How does a small protein grip a surface that mixes aromatic rings and prolines with polar side chains and an acidic loop? Nonpolar patches need cover, while buried polar groups need partners to replace the water they lose. A NIPSNAP domain-containing protein from Betaproteobacteria poses this problem for a nanobody.

Target sequence: MIVEERRYSFQPGKLQVFLQRYAEQGMAVQRQYLPHLLGYYVSEVGPLNQITALWGYPSFSAREQWRAALFADPRWTAFLHEVRPLMTQQECRILKAAPFFEQTLANLLKTDLLPGEDNETSIPQP

Starting nanobody: EVQLVESGGGLVQAGGSLRLSCAASGSIFRPGIQRWYRQAPGKQRELVASIIAGTYTEYVDSVKGRFTISRDNAENTLYLQMNSLKPEDTAVYYCWDNSYSTSGRAYWGQGTQVTVSS

The two are predicted to dock like this:
């Protein structure tokens, strides 16, 4: 199990534009391929105009395969083309859970922290 | 509009097996994520199994080694093979699939009842 920490820095005033575009267009497409969003945060203090996103993967190999599928989708590359001009820097790190957090991370990867929006007008009731 | 329809539920004795199917009425837009969820009486719906990018499978610990998720892309059908069934597996089982939407939204099936008698 690995966690990818992604950090994006934005031009002043452009972070909110990015967040809106991501919520409207990018997040649903990204989550169609990447099932384990573990956190999505905005800097409150320290470096401003920055987000930190945490993505879980069962392995490096799974990360490579899932990201390849995502980047083959024209909707994702169109979204990136729209939002990259807002960014000033992109960084990432690959992390492993500390021993005492391994089981907790395993449980988180089996939980949908942001359930997808339904397209259905009705879900069966018992 | 895409519809997902589960089938293959029923009553089975503990230690038995069932195979659930989820047939879709549409064509795949992009390979994505397919899942089975279950909801026992008085409990919240829980994730059981996922298949990601058509190849990678994940399971909740309580079903690992007993259940197998798979997909037949030619027939647009998702499966859950359930072996060594236990009374605690009793629930309504739902399929979930985000492969048919151009917006990235997922569709839910209507559910199929699985009852495991002791």
């Amino acid at each position: 199990m690995i966690v990818e920490e992604r950090r994006y820095s934005f031009q002043p005033g452009k972070l909110q534009v990015f967040l809106q575009r991501y919520a409207e267009q990018g997040m649903a497409v990204q989550r169609q391929y990447l099932p384990h969003l573990l956190g999505y945060y905005v800097s409150e203090v320290g470096p401003l105009n920055q987000i930190t996103a945490l993505w879980g993967y069962p392995s490096f190999s799974a990360r490579e395969q899932w990201r390849a599928a995502l980047f083959a989708d024209p909707r994702w590359t169109a979204f990136l083309h729209e939002v990259r001009p807002l960014m000033t820097q992109q960084e990432c790190r690959i992390l492993k859970a500390a021993p005492f957090f391994e089981q907790t991370l395993a449980n988180l990867l089996k939980t949908d922290l942001l359930p997808g929006e339904d397209n259905e007008t009705s879900i069966p009731q018992p | 509009e895409v519809q997902l329809v589960e089938s293959g539920g029923g009553l089975v004795q503990a230690g038995g097996s069932l195979r659930l199917s989820c047939a879709a009425s549409g064509s795949i837009f992009r390979p994505g994520i397919q899942r089975w969820y279950r909801q026992a009486p008085g409990k919240q719906r829980e994730l059981v199994a996922s298949i990601i990018a058509g190849t990678y499978t994940e399971y909740v610990d309580s079903v690992k080694g007993r259940f197998t998720i798979s997909r037949d892309n030619a027939e647009n059908t998702l499966y859950l093979q359930m072996n060594s069934l236990k009374p605690e597996d009793t629930a309504v089982y739902y399929c979930w699939d985000n492969s048919y939407s151009t917006s990235g939204r997922a569709y839910w099936g209507q559910g199929t009842q699985v009852t495991v008698s002791s």

Numbering is sequential along each chain and follows no antibody scheme. All structures and binding effects here are computed estimates that await experimental testing.

At the start, the binder's CDR1 lies against target Q32, Y33 and P35, its CDR2 against target H36, P58 and W66, and its CDR3 along target E117 to N119. Each step is compared with the parent, the best design so far. Substitutions are always in the binder.

## Step 1: R105→P

In which direction does R105→P shift affinity for the target?

Result: Neither; predicted affinity is about the same, and the parent stays. This CDR3 arginine rests against target E117, whereas proline finds no lasting partner. Despite the opposite charges, the original contact appears to contribute little.

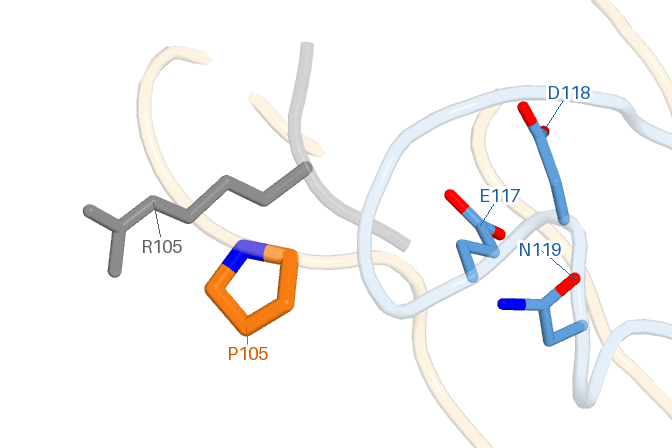
R105→P beside target E117, D118 and N119, with the old side chain gray, the new one orange and target residues blue. Throughout, dashed lines are the polar contacts of just the one model drawn; the text counts only contacts that most of the models share.

## Step 2: A106→N

Does A106→N do anything to binding at all?

Result: Yes, it strengthens predicted binding and is carried forward. Like alanine, asparagine pairs its CDR3 backbone with the backbones of target E117 and N119. It also lies against target G116 and hydrogen-bonds to its backbone, so the amide plausibly helps by satisfying a polar group on the loop. Elsewhere, binder P31 gains contact with target Y33, while binder T102 loses its hydrogen bond to target R75.

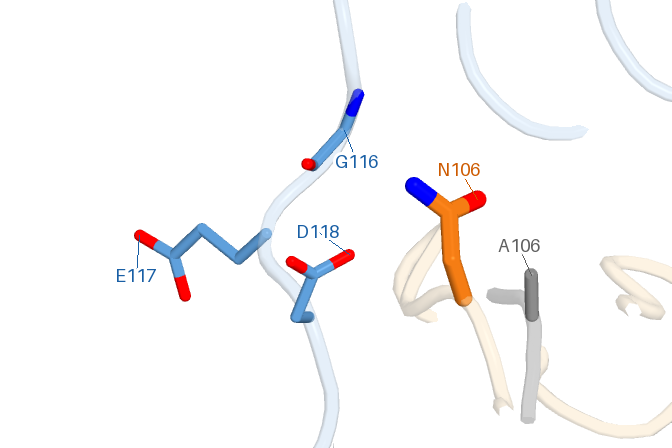
A106→N with target G116, E117 and D118.

## Step 3: I33→A

Does the I33→A variant bind more tightly or more loosely than the parent?

Result: Far more loosely, by prediction, so isoleucine stays. In CDR1 it fits against target Q32 and P35. With alanine, no reliable bound arrangement emerges, which suggests that a methyl group is too small to fill this space.

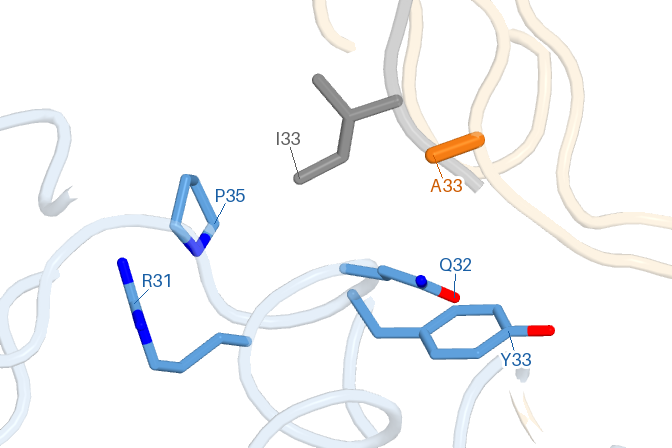
I33→A with target R31, Q32, Y33 and P35.

## Step 4: E58→G

What is the binding verdict on E58→G?

Result: Unfavorable: much weaker predicted binding, and the parent stands. The CDR2 glutamate hydrogen-bonds to target H36 and leans on target W66. The glycine variant cannot be placed with confidence. Losing those contacts is a likely cause, though a more flexible backbone could also contribute.

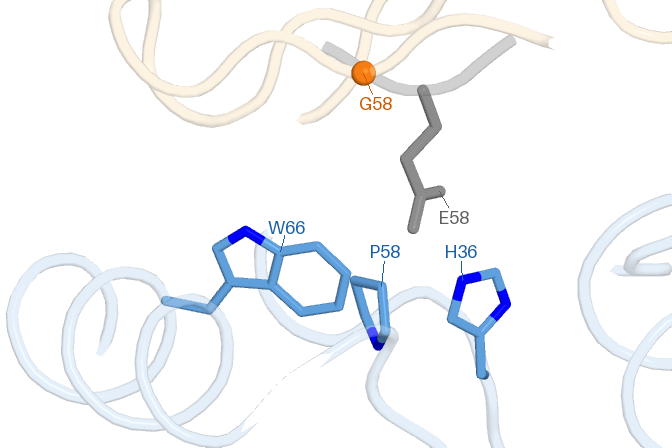
E58→G with target H36, P58 and W66.

## Step 5: S103→T

Does S103→T weaken the interaction with the target?

Result: No, the modelled interaction is essentially unaffected, and serine stays. Either residue only grazes target A28 from CDR3, so threonine's extra methyl probably has little to cover.

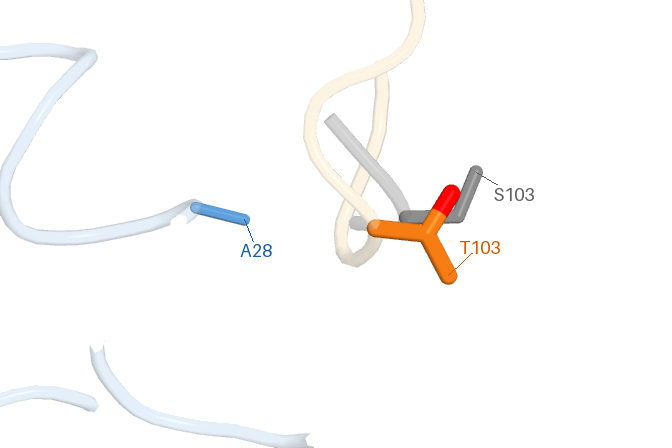
S103→T with target A28.

## Step 6: Y107→H

Which way does Y107→H move affinity?

Result: Neither way; expected affinity holds, and the parent is retained. The CDR3 tyrosine lies against target N119, which the smaller histidine ring only brushes. Binder R105 gains contact with target E117 as binder N106 loses its packing against target G116, shifts that may offset each other.

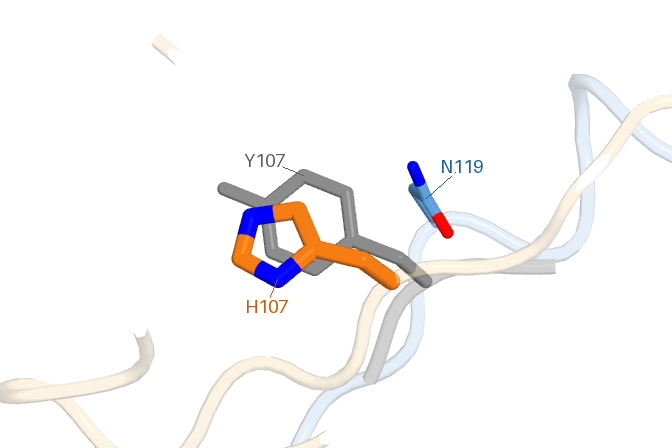
Y107→H with target N119.

## Step 7: A53→N + R105→K

Does A53→N + R105→K have any effect on binding?

Result: Yes, computed binding strengthens, and both substitutions join the parent. In CDR2, A53 skims target A69, and N53 skims target Y33 as well. K105, like the arginine before it, sits at the fringe of the acidic loop. The clearest gain is indirect: binder N106 now hydrogen-bonds to target D118. That may explain the improvement, but neither substitution can be credited alone.

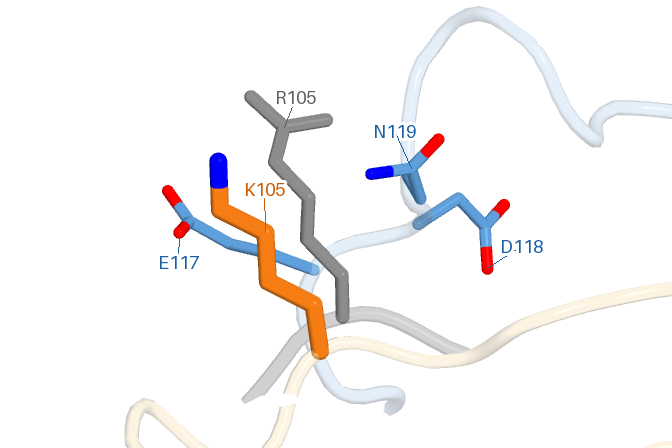
R105→K with target E117, D118 and N119.

## Step 8: I33→V

Is the I33→V variant a tighter or a looser binder than the parent?

Result: Looser, as predicted here, so it is set aside. Valine keeps the contact with target P35 but loses that with target Q32. Binder Y56 and V60 also part from target A62 and K110 respectively, although binder K105 settles against target N119. Taken with the alanine result, this suggests that the site needs isoleucine's reach, with a cost that grows as the side chain shrinks.

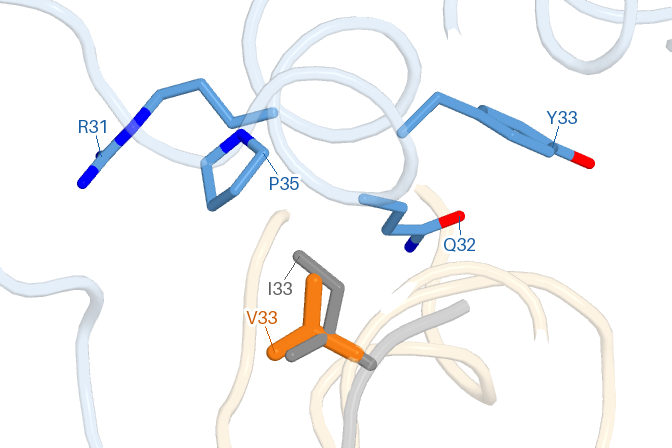
I33→V with target R31, Q32, Y33 and P35.

## Step 9: Y107→L

What is the verdict on Y107→L?

Result: Unfavorable: weaker predicted binding, and tyrosine stays. In this parent, tyrosine both covers target N119 and hydrogen-bonds to it, while leucine hardly reaches it. Binder P31 and V60 also lose their contacts with target Y33 and K110. Histidine was tolerated with similarly faint contact, so a flat ring may matter here, though the contact with N119 alone does not explain the difference.

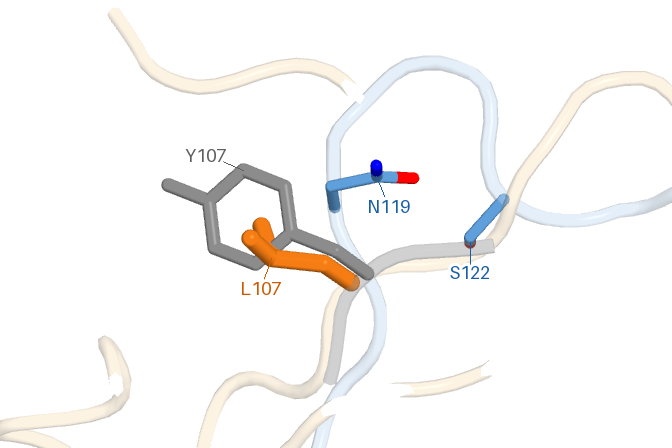
Y107→L with target N119 and S122.

## Step 10: Y56→I + N106→W

Does Y56→I + N106→W weaken the interaction?

Result: Yes, the predicted interaction weakens greatly, and neither substitution is kept. In the parent, Y56 of CDR2 spreads over target P58, A62 and W66, while binder N106 hydrogen-bonds along target G116 to N119. The variant yields no trustworthy complex. Isoleucine may fit poorly, and tryptophan may crowd the loop while giving up the amide's bonds, but this step cannot apportion the loss.

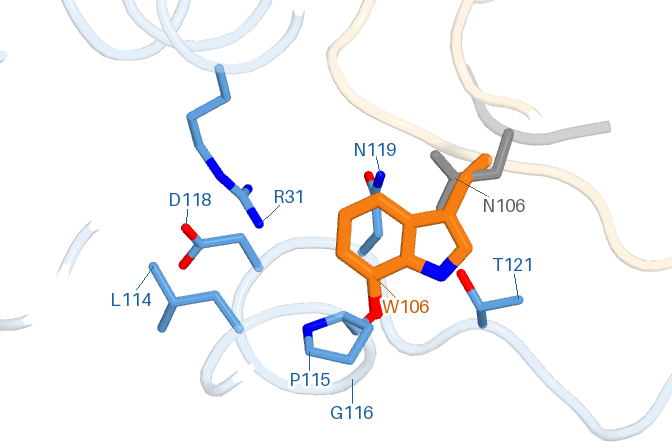
N106→W with nearby target residues, including G116, D118 and N119.

## Step 11: F29→S

In which direction does F29→S shift affinity?

Result: Upward; affinity is expected to rise, and serine is carried forward. Neither the parent's phenylalanine nor the serine holds a steady target contact at this CDR1 position. However, binder N53 now hydrogen-bonds to the backbone of target Y33 and nestles against target Y33 and W66, while binder Y56 loses target A62. The benefit seems to come from a resettling of the loops, although the contacts do not show how serine causes it.

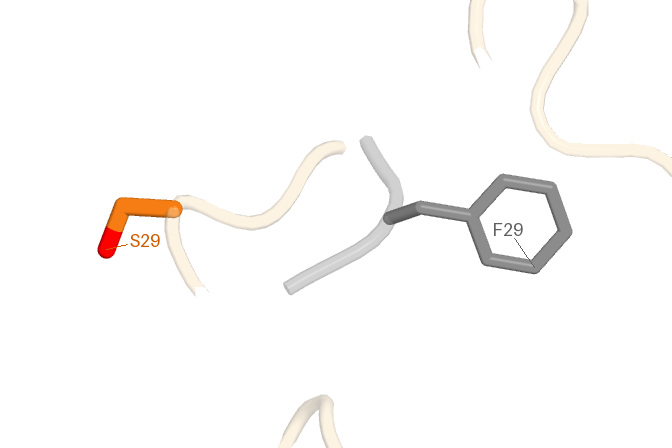
F29→S, with the earlier binder laid onto the variant's pose and no target residue close enough to draw.

## Step 12: Y59→W

Does Y59→W change binding at all?

Result: Not really; it is predicted to be neutral, and the parent stays. Both rings make only glancing contact from CDR2 with target K110, so the larger one probably buries little extra surface.

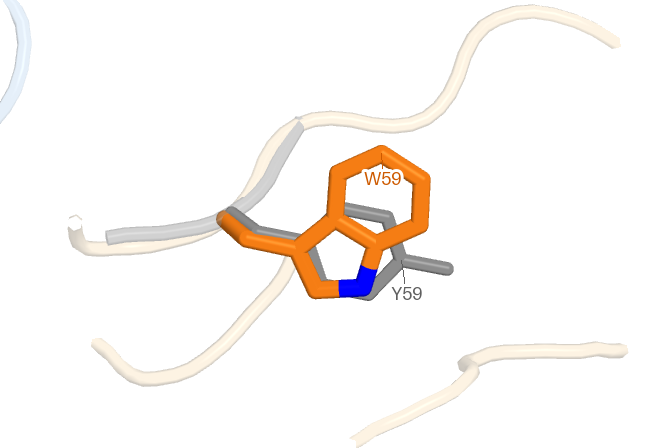
Y59→W, with no target residue close enough to draw.

## Step 13: Y56→V

Does the Y56→V variant hold the target more tightly or more loosely than the parent does?

Result: Far more loosely, in the prediction, so it is dropped. Tyrosine lies on target P58 and W66, and with valine no dependable binding geometry is found. Valine branches right next to the backbone and has no polar group, either of which might suit this surface poorly.

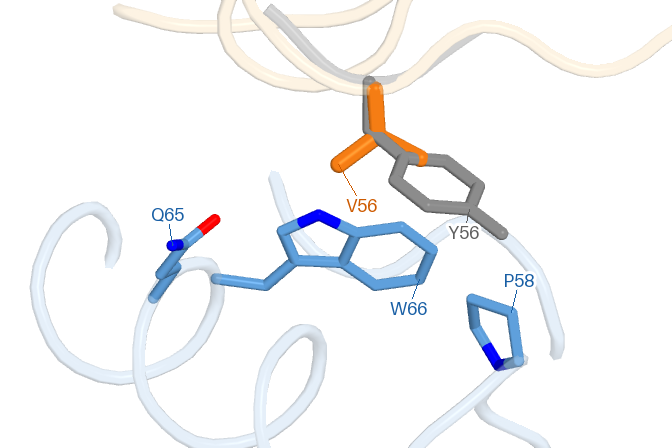
Y56→V laid onto the parent's pose, with target P58, Q65 and W66.

## Step 14: Q34→K + Y56→S

What is the binding verdict on Q34→K + Y56→S?

Result: Indifferent: no real change in computed binding, and the parent remains. Binder position 34 in CDR1 has no stable target partner before or after. S56 gives up target P58 but still touches target W66 and adds a hydrogen bond to it. Target Y33 exchanges binder P31 for binder I33, and binder E58 gains packing against target H36.

A ring at position 56 is therefore dispensable, at least alongside K34. Serine's hydrogen bond may compensate in a way that valine and isoleucine cannot, though serine is not tested alone.

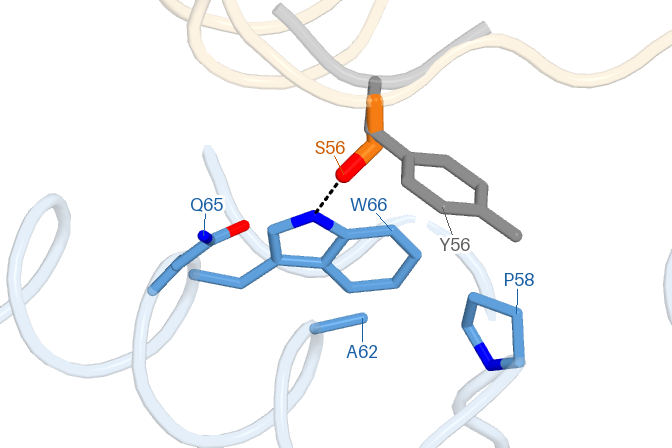
Y56→S with target P58, A62, Q65 and W66.

## Step 15: Y107→F

Does Y107→F weaken the interaction?

Result: No, the predicted interaction is essentially unchanged, and tyrosine is kept. Phenylalanine loses the hydrogen bond to target N119 but still rests against it. With histidine also tolerated and leucine disfavored, the aromatic ring appears to matter more than the hydroxyl.

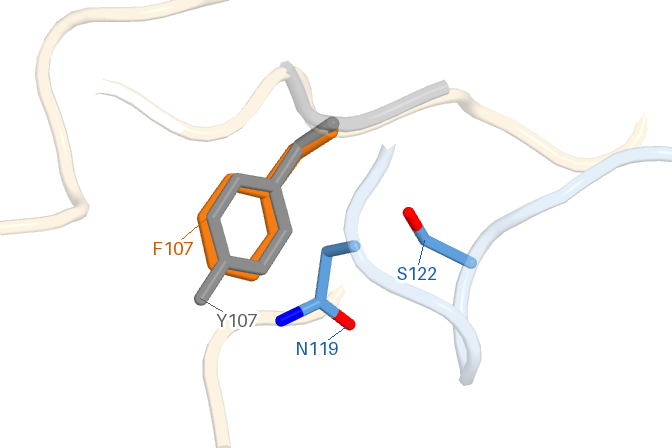
Y107→F with target N119 and S122.

## What this target wants

The best design carries F29→S + A53→N + R105→K + A106→N. It is predicted to bind far better than the starting nanobody, with a confidently modelled interface.

Final sequence: EVQLVESGGGLVQAGGSLRLSCAASGSISRPGIQRWYRQAPGKQRELVASIINGTYTEYVDSVKGRFTISRDNAENTLYLQMNSLKPEDTAVYYCWDNSYSTSGKNYWGQGTQVTVSS

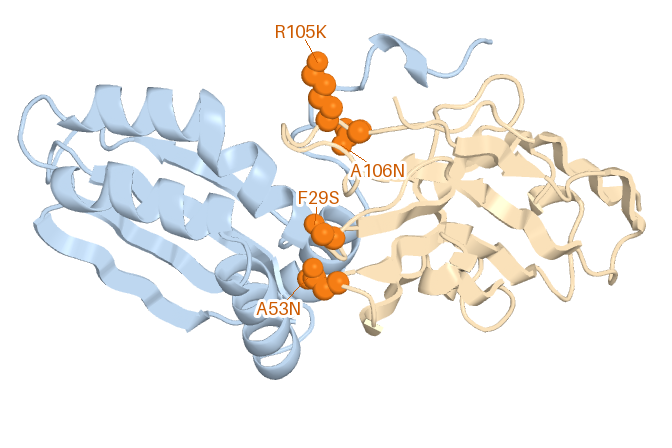
The final complex, with the target pale blue, the binder pale orange and the side chains that differ from the start as orange spheres.

The predictions favor isoleucine at binder position 33, spanning target Q32 and P35, and glutamate at 58, hydrogen-bonded to target H36. Against target W66 they favor tyrosine at binder position 56, with serine tolerated in combination with K34. Along the target's acidic loop, they favor a binder with asparagine at 106 for hydrogen bonding and an aromatic ring at 107. Binder S29 and the pair N53 and K105 are also favored, apparently in part through effects on other contacts.

Binder positions 59 and 103 accept the conservative substitutions tried, without predicted gain. The predictions argue against shortening 33, placing glycine at 58, valine at 56 or leucine at 107, and combining isoleucine at 56 with tryptophan at 106.